Researcher: The target is a LysM domain-containing protein from Acidihalobacter: MLAALKRALPSTYTVVKGNTLWAISGKKKIYGNPYEWPLIYKANASKIHSPDLIFPGQIFTINRSMTRIQIDAAIYHAKHRGAWTLTQPTGSDLKYLHESASQFMQGK

The starting binder is this nanobody, numbered sequentially along its chain: QVQLQESGGGLVQPGGSLRLSCAASGFTLGDSDMSWVRQAPGEGREWVSVIKSKGGSAFYVDSVKGRFTIARDNVKNTLYLLMDSLKSDDTAVYYCAKIEPIGKYNADFYWGQGTQVTVSS

Here is the predicted structure of the unmutated complex.
């Protein structure tokens, strides 16, 4: 019963006008926590050039198989992300994408 | 009034080439970040390429790198997508988009009506 209910949560999200990864991550049906938006970014890195730039009509995979350290790494990145450009990822975005959660969290 | 009009789509065989154009009016194209976005039937929209206003740096989704080139002509106020080595997976409606920042973490978009590209044997 509980495993079947967990599988009923959406595994995808279709972007609508005005959405941001922050707001999508905050939805109760998604993660219920806006600070977890880097999980969406990492799961869809092949479709997302910059986490500040998403397009209405994009369909994102919602990862439901994260470990605790992966969640912690996402929240840490969201709180400590560097300078922002709309159309270009930051150096910290690229580090977050390319390192394992354990590597990213080392010394943090 | 910001307007974008795409053209240059059509039917081509695999391995073929096309040049898409996006004529812009109501703004100076070189002052905006611009993008190409595509949508195949029954699928979500896919970002294809972006070109930044400053310096003209261009970025591409991995599936089109080395085959597609985004470019602009600021005299004609026109954005281009040069497509080479076309594959059936490139079949889609291609949209030109002007990126309008509306906050630190948000953007709006002005869209053209799209041009159909069909790659079939």
């Amino acid at each position: 019963m509980l495993a079947a209910l967990k599988r009923a949560l959406p595994s995808t999200y279709t972007v609508v006008k005005g959405n941001t990864l922050w707001a999508i991550s905050g939805k109760k049906k998604i993660y219920g926590n806006p600070y977890e938006w880097p999980l969406i970014y990492k799961a869809n890195a092949s479709k997302i050039h910059s986490p500040d730039l998403i397009f209405p009509g994009q369909i994102f995979t919602i990862n439901r198989s994260m470990t605790r350290i992966q969640i912690d790494a996402a929240i840490y990145h969201a709180k400590h992300r560097g300078a922002w450009t709309l159309t270009q990822p930051t150096g910290s975005d690229l580090k977050y994408l390319h390192e394992s959660a354990s590597q990213f969290m080392q010394g943090k | 009034q910001v307007q974008l009009q795409e053209s240059g789509g059509g039917l081509v065989q695999p391995g073929g080439s096309l040049r898409l154009s996006c004529a812009a009016s109501g703004f100076t194209l070189g002052d905006s970040d611009m993008s190409w976005v595509r949508q195949a039937p029954g699928e979500g929209r896919e970002w294809v390429s972006v070109i930044k206003s400053k310096g003209g740096s261009a970025f591409y989704v991995d599936s089109v790198k080395g085959r597609f080139t985004i470019a602009r002509d600021n005299v004609k106020n026109t954005l281009y997508l040069l497509m080479d080595s076309l594959k059936s997976d490139d079949t889609a409606v291609y949209y030109c988009a002007k990126i309008e920042p509306i906050g630190k973490y948000n953007a709006d978009f002005y869209w053209g009506q799209g041009t159909q590209v069909t790659v079939s044997s």

Modeller: None of these binders has been made or assayed, so the structures and binding effects are all predictions.

Researcher: Suppose K104R were introduced into the binder. What would happen to its binding?

Modeller: Little change is predicted. Lys104, in the binder's CDR3 loop, rests against target Trp84. Arginine keeps the positive charge but finds no steady partner, and binder Lys52 loses its hydrogen bond to target Thr87. Neither contact seems essential in this setting. The starting design remains our template, the best design so far and the one that receives the next mutation.

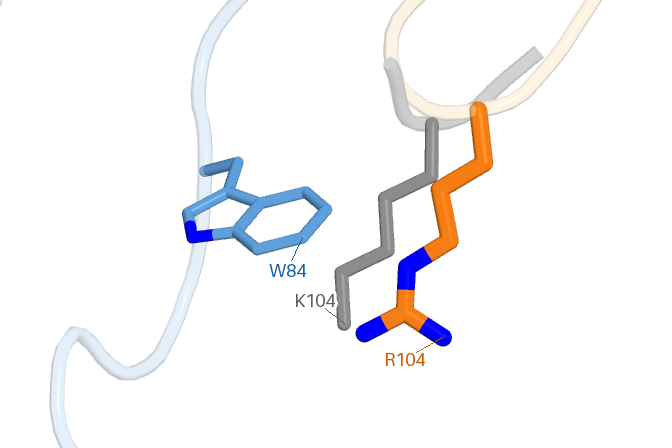
K104R beside target Trp84, with the old side chain in gray, the new one in orange and the target in blue. Here and below, any dashes link polar atoms that lie close in one sampled model; a bond that most other predictions lack is treated as absent in the text.

Researcher: Would you expect Y105A to help this binder engage the target?

Modeller: No, it is predicted to hinder engagement severely. Tyr105 in CDR3 lies against target Trp84, pairing two aromatic side chains. With alanine there, the binder has no reliable placement on the target. Losing the ring could contribute, but this variant cannot separate that from an effect on the loop's shape.

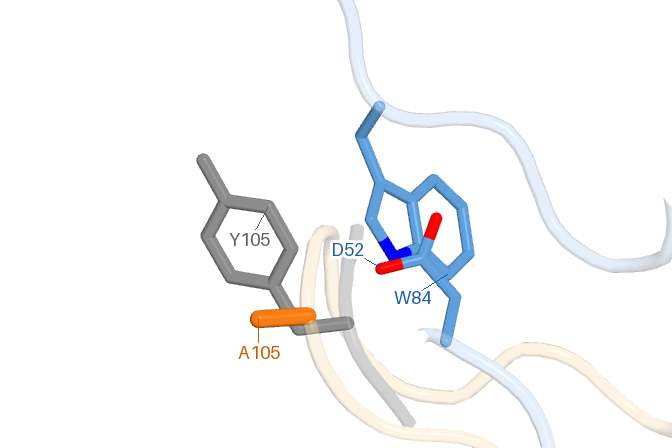
Y105A with target Asp52 and Trp84.

Researcher: Does the D108L variant retain less affinity for the target than the template?

Modeller: Yes, its predicted affinity is far lower. Asp108 in CDR3 only grazes target Lys17, yet leucine leaves no convincing bound arrangement. So slight a contact hardly explains the loss. The aspartate may offer a favorable charge near the lysine, or help organize its own loop.

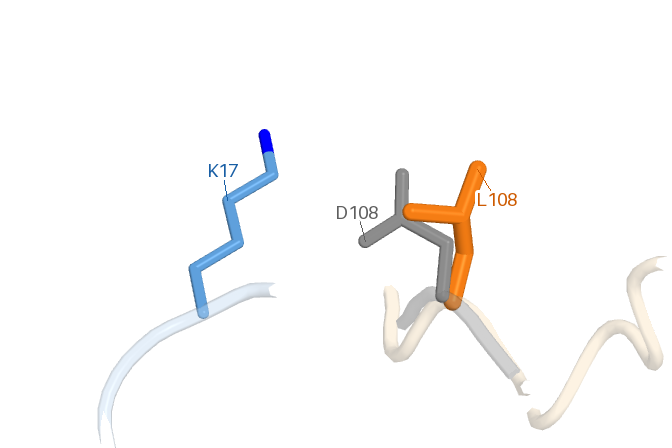
D108L near target Lys17, with the variant laid onto the template's pose.

Researcher: Tell me whether A107M affects how the binder binds the target.

Modeller: It seems to: predicted binding weakens. Ala107 in CDR3 sets its methyl group against target Leu86, whereas the methionine variant cannot be placed with confidence. Both side chains are nonpolar, so I suspect there is too little room for the longer one.

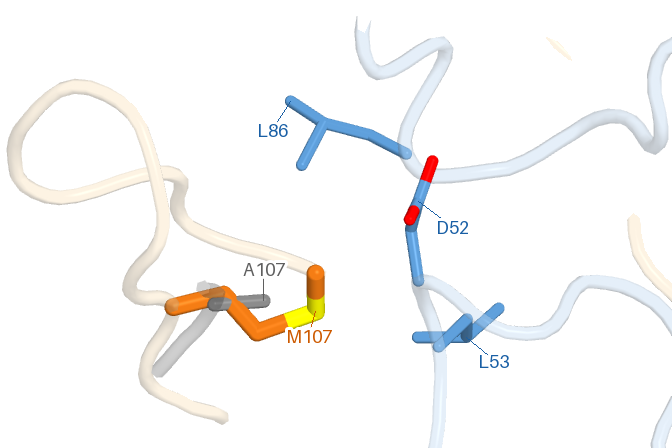
A107M with target Asp52, Leu53 and Leu86.

Researcher: Does combining I99V with Y105P help or hurt?

Modeller: It hurts predicted binding badly. In the template's CDR3, Ile99 contacts target Leu53 and Thr87, and Tyr105 meets target Trp84. Valine shortens the first side chain, while proline removes the aromatic ring of the second and constrains the backbone. No dependable complex emerges, and either mutation could be responsible.

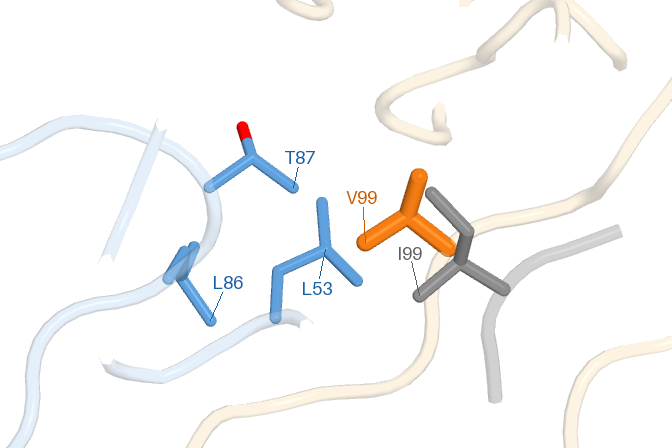
I99V with target Leu53, Leu86 and Thr87.

Researcher: Suppose the binder carried P101I. What would happen to its binding?

Modeller: It is expected to weaken sharply. Pro101 in CDR3 sits against target Leu86, and with isoleucine the binder's position becomes uncertain. Isoleucine is a reasonable chemical partner for leucine, so proline's compact ring or its restraint on the backbone may be what matters.

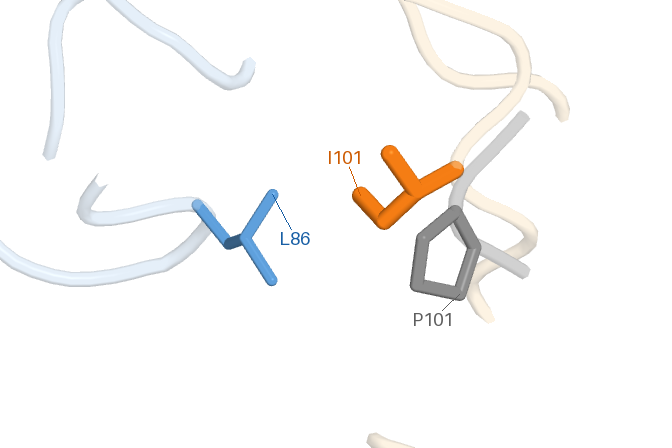
P101I beside target Leu86.

Researcher: Would you expect I99M together with K104I to help the binder engage?

Modeller: No, modelled engagement is much poorer. Methionine puts a flexible chain where the branched Ile99 meets target Leu53 and Thr87, and isoleucine replaces the long, charged Lys104 beside target Trp84. The resulting complex is too uncertain to read new contacts from, and I cannot divide the loss between the mutations.

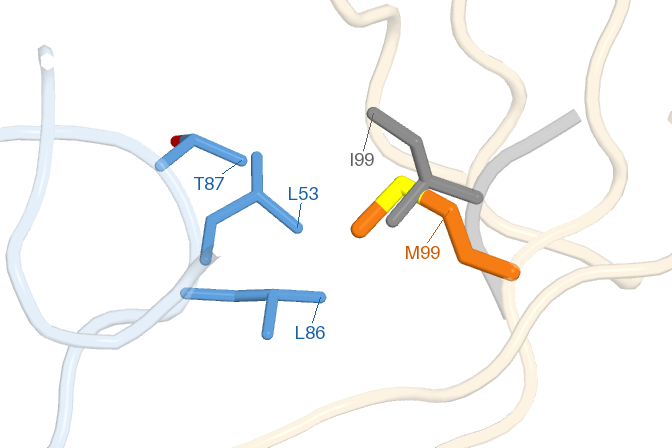
I99M with target Leu53, Leu86 and Thr87.

Researcher: Does the Y105G variant retain less affinity than the template?

Modeller: No, it is predicted to hold more, and it becomes the template. The tyrosine's packing against target Trp84 gives way to glancing contacts with target Thr20, Asp52, Trp84 and Leu86, and binder Asp33 loses its hydrogen bond to target Thr87. Those changes do not explain a gain. Since alanine also removes the ring and fares much worse, I infer that glycine permits a backbone shape or close approach that alanine cannot.

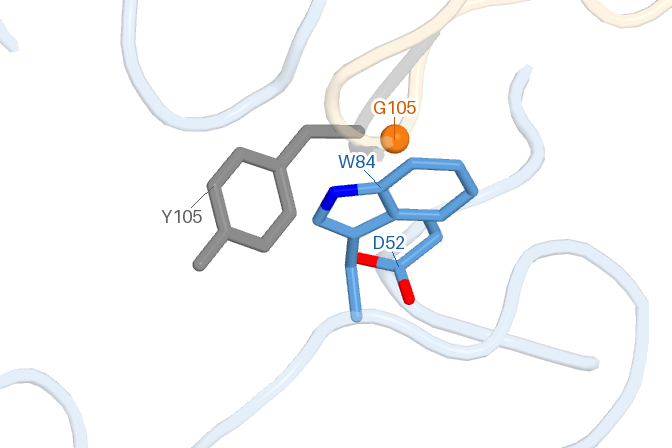
Y105G with target Asp52 and Trp84.

Researcher: Tell me whether P101K affects binding.

Modeller: It appears to: modelled binding weakens. Lysine still lies against target Leu86, as proline does, and binder Lys52 gains a hydrogen bond to target Gln88. The contacts alone therefore don't account for the decline. As with isoleucine, the loop may miss the shape that proline gives it.

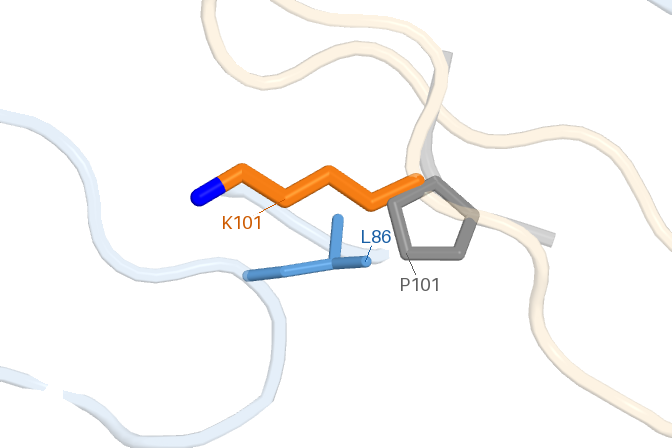
P101K beside target Leu86.

Researcher: Does I99W help or hurt?

Modeller: It hurts greatly in the prediction. In this template, binder Ile99 nestles against target Leu53. With tryptophan, no trustworthy binding mode is found. The likely difficulty is fitting a broad, rigid double ring into a space suited to a smaller aliphatic side chain.

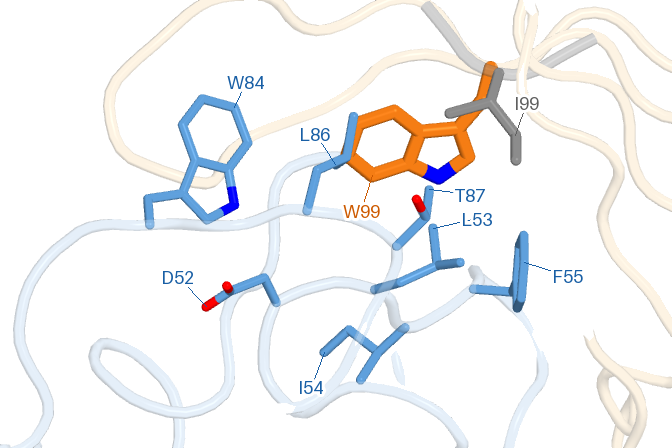
I99W among target residues including Leu53, Phe55, Trp84 and Leu86.

Researcher: Suppose S35T were introduced. What would happen to binding?

Modeller: It is predicted to improve. Ser35 in the binder's CDR1 touches target Phe55, and threonine keeps that contact. It retains the hydroxyl and adds a methyl group, which plausibly fills the space beside the aromatic ring more snugly. S35T joins Y105G in the template.

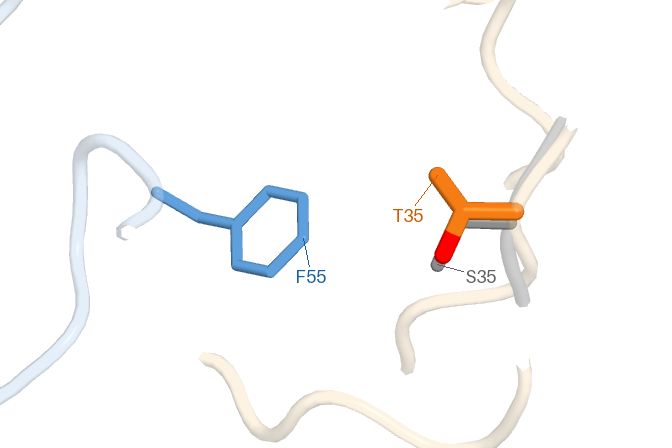
S35T beside target Phe55.

Researcher: Would you expect T35S with F59Y to help engagement?

Modeller: No, the pair is expected to hinder it. Back as serine, binder position 35 still meets target Phe55. In CDR2, Tyr59 keeps phenylalanine's contacts with target His49 and Gln88 and adds a hydrogen bond to that glutamine. Undoing the favorable threonine probably costs something, and the new bond does not rescue the pair. The effect of F59Y alone remains unclear.

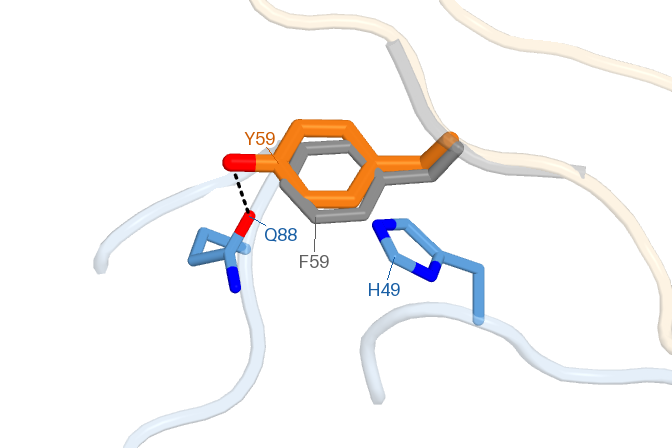
F59Y with target His49 and Gln88.

Researcher: Does the variant with V50N and K104Q retain less affinity than the template?

Modeller: Yes, it is computed to retain less. Val50 in CDR2 lightly brushes target His49 and Thr87, and asparagine does the same while also skimming target Leu53. In CDR3, glutamine makes only faint contact with target Trp84, where lysine packs against it. A polar amide in place of valine, or looser contact with the tryptophan, could each be the cost.

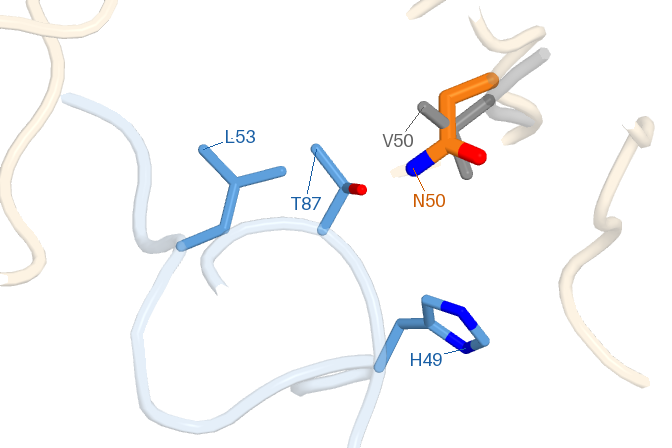
V50N with target His49, Leu53 and Thr87.

Researcher: Tell me whether P101A combined with F109L affects binding.

Modeller: It seems to: predicted binding falls steeply. Binder Pro101 contacts target Leu86, while Phe109, also in CDR3, spans target Leu53, Phe55 and Pro56. With both made smaller, the binder has no well-defined seat. Leucine may cover that hydrophobic patch less well, and alanine may loosen the loop, but their effects are not separated here.

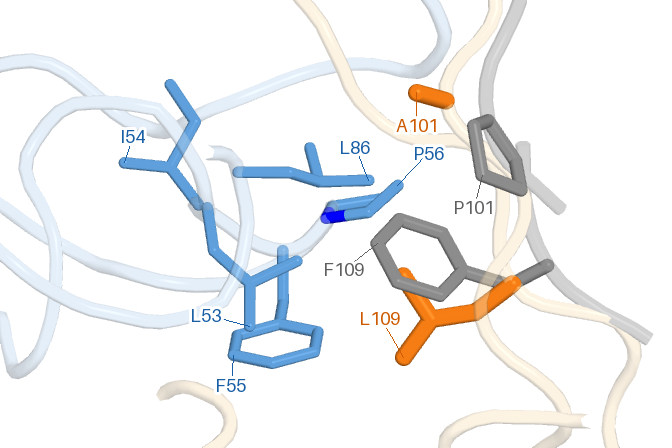
F109L and P101A near target Leu53, Phe55, Pro56 and Leu86, with the variant laid onto the template's pose.

Researcher: Does P101V help or hurt?

Modeller: It hurts, with a large predicted loss. Proline's contact with target Leu86 gives way to a complex too uncertain to interpret. Valine is nonpolar and close to proline in size, so bulk alone is an unlikely cause. Taken with isoleucine and lysine, it suggests that this position depends on proline's backbone geometry.

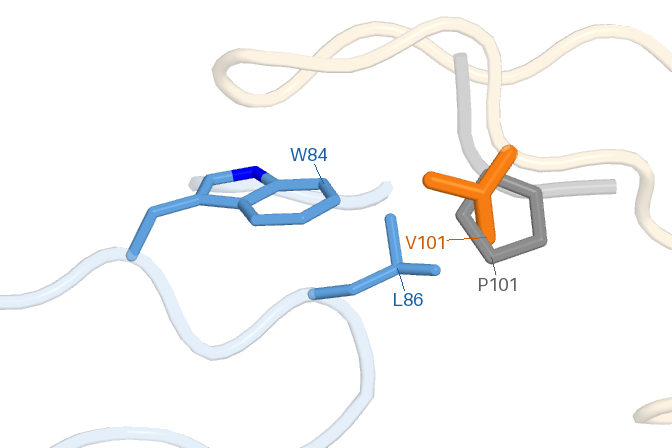
P101V with target Trp84 and Leu86.

Researcher: Suppose K52D and F59S were introduced together. What would happen to binding?

Modeller: It is predicted to improve greatly, and both CDR2 mutations enter the template. Beforehand, binder Lys52 hydrogen-bonds to target Gln88, and binder Phe59 leans on target His49 and Gln88. Afterwards, the binder's Asp52 hydrogen-bonds to target Thr87, while its Ser59 bonds to both His49 and Gln88 and still rests against the histidine. Short polar side chains may match this polar patch better than a long lysine and a bulky ring, though neither mutation can be credited alone.

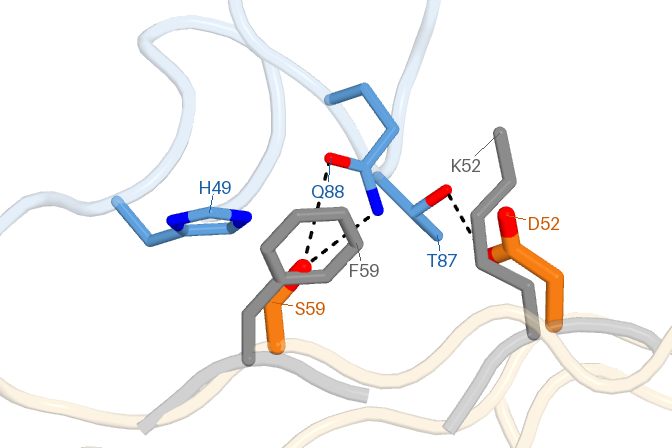
K52D and F59S with target His49, Thr87 and Gln88.

Researcher: Would you expect N106L to help the binder engage the target?

Modeller: No, predicted engagement is far weaker. Asn106 in CDR3 lies against target Thr20, and so does leucine, but the hydrogen bond from binder Asp52 to target Thr87 disappears. Replacing a polar amide with a hydrocarbon may alter the loop enough to disturb another part of the interface.

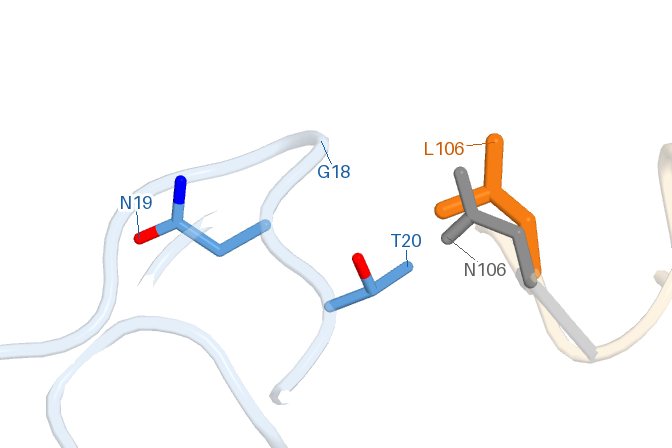
N106L with target Gly18, Asn19 and Thr20.

Researcher: Which design comes out best overall?

Modeller: The template carrying S35T, K52D, F59S and Y105G. Its predicted binding is far better than the starting design's, and its interface is modelled with confidence. Its sequence is: QVQLQESGGGLVQPGGSLRLSCAASGFTLGDSDMTWVRQAPGEGREWVSVIDSKGGSASYVDSVKGRFTIARDNVKNTLYLLMDSLKSDDTAVYYCAKIEPIGKGNADFYWGQGTQVTVSS

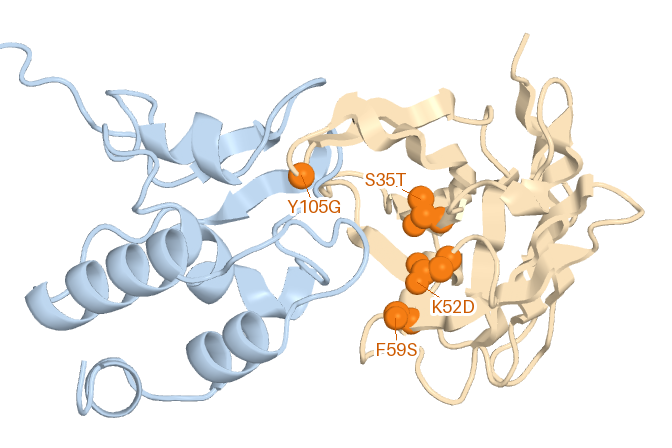
The whole final complex, with the target in pale blue, the binder in pale orange and the side chains that differ from the start as orange spheres.

Researcher: What does this target want from a binder?

Modeller: The predictions favor closely fitted, largely nonpolar cover for target Leu53, Phe55 and Pro56. Binder Thr35, Val37, Trp47, Phe109 and Trp111 gather around Phe55, and binder Ile99 meets Leu53. Threonine is preferred to serine at 35. Isoleucine at 99 and phenylalanine at 109 are the safer choices, although the latter is only changed as part of a pair. The framework contacts, including a backbone hydrogen bond from binder Arg45 to target Gly57, appear in both the starting and final designs, but no variant probes them.

At target His49, Thr87 and Gln88, the predictions favor short hydrogen-bonding side chains, supplied together by binder Asp52 and Ser59. In CDR3, they favor Pro101 and a small Ala107 against target Leu86, glycine at 105, polar Asn106 beside target Thr20, and aspartate at 108. Binder position 104 accepts arginine about as well as lysine in the starting design.

They disfavor tryptophan at 99, methionine at 107, alanine at 105, leucine at 106 or 108, and every replacement tried for Pro101. Keeping a contact or adding a hydrogen bond does not ensure better predicted binding, and the shape of CDR3 appears to matter alongside the residues it touches.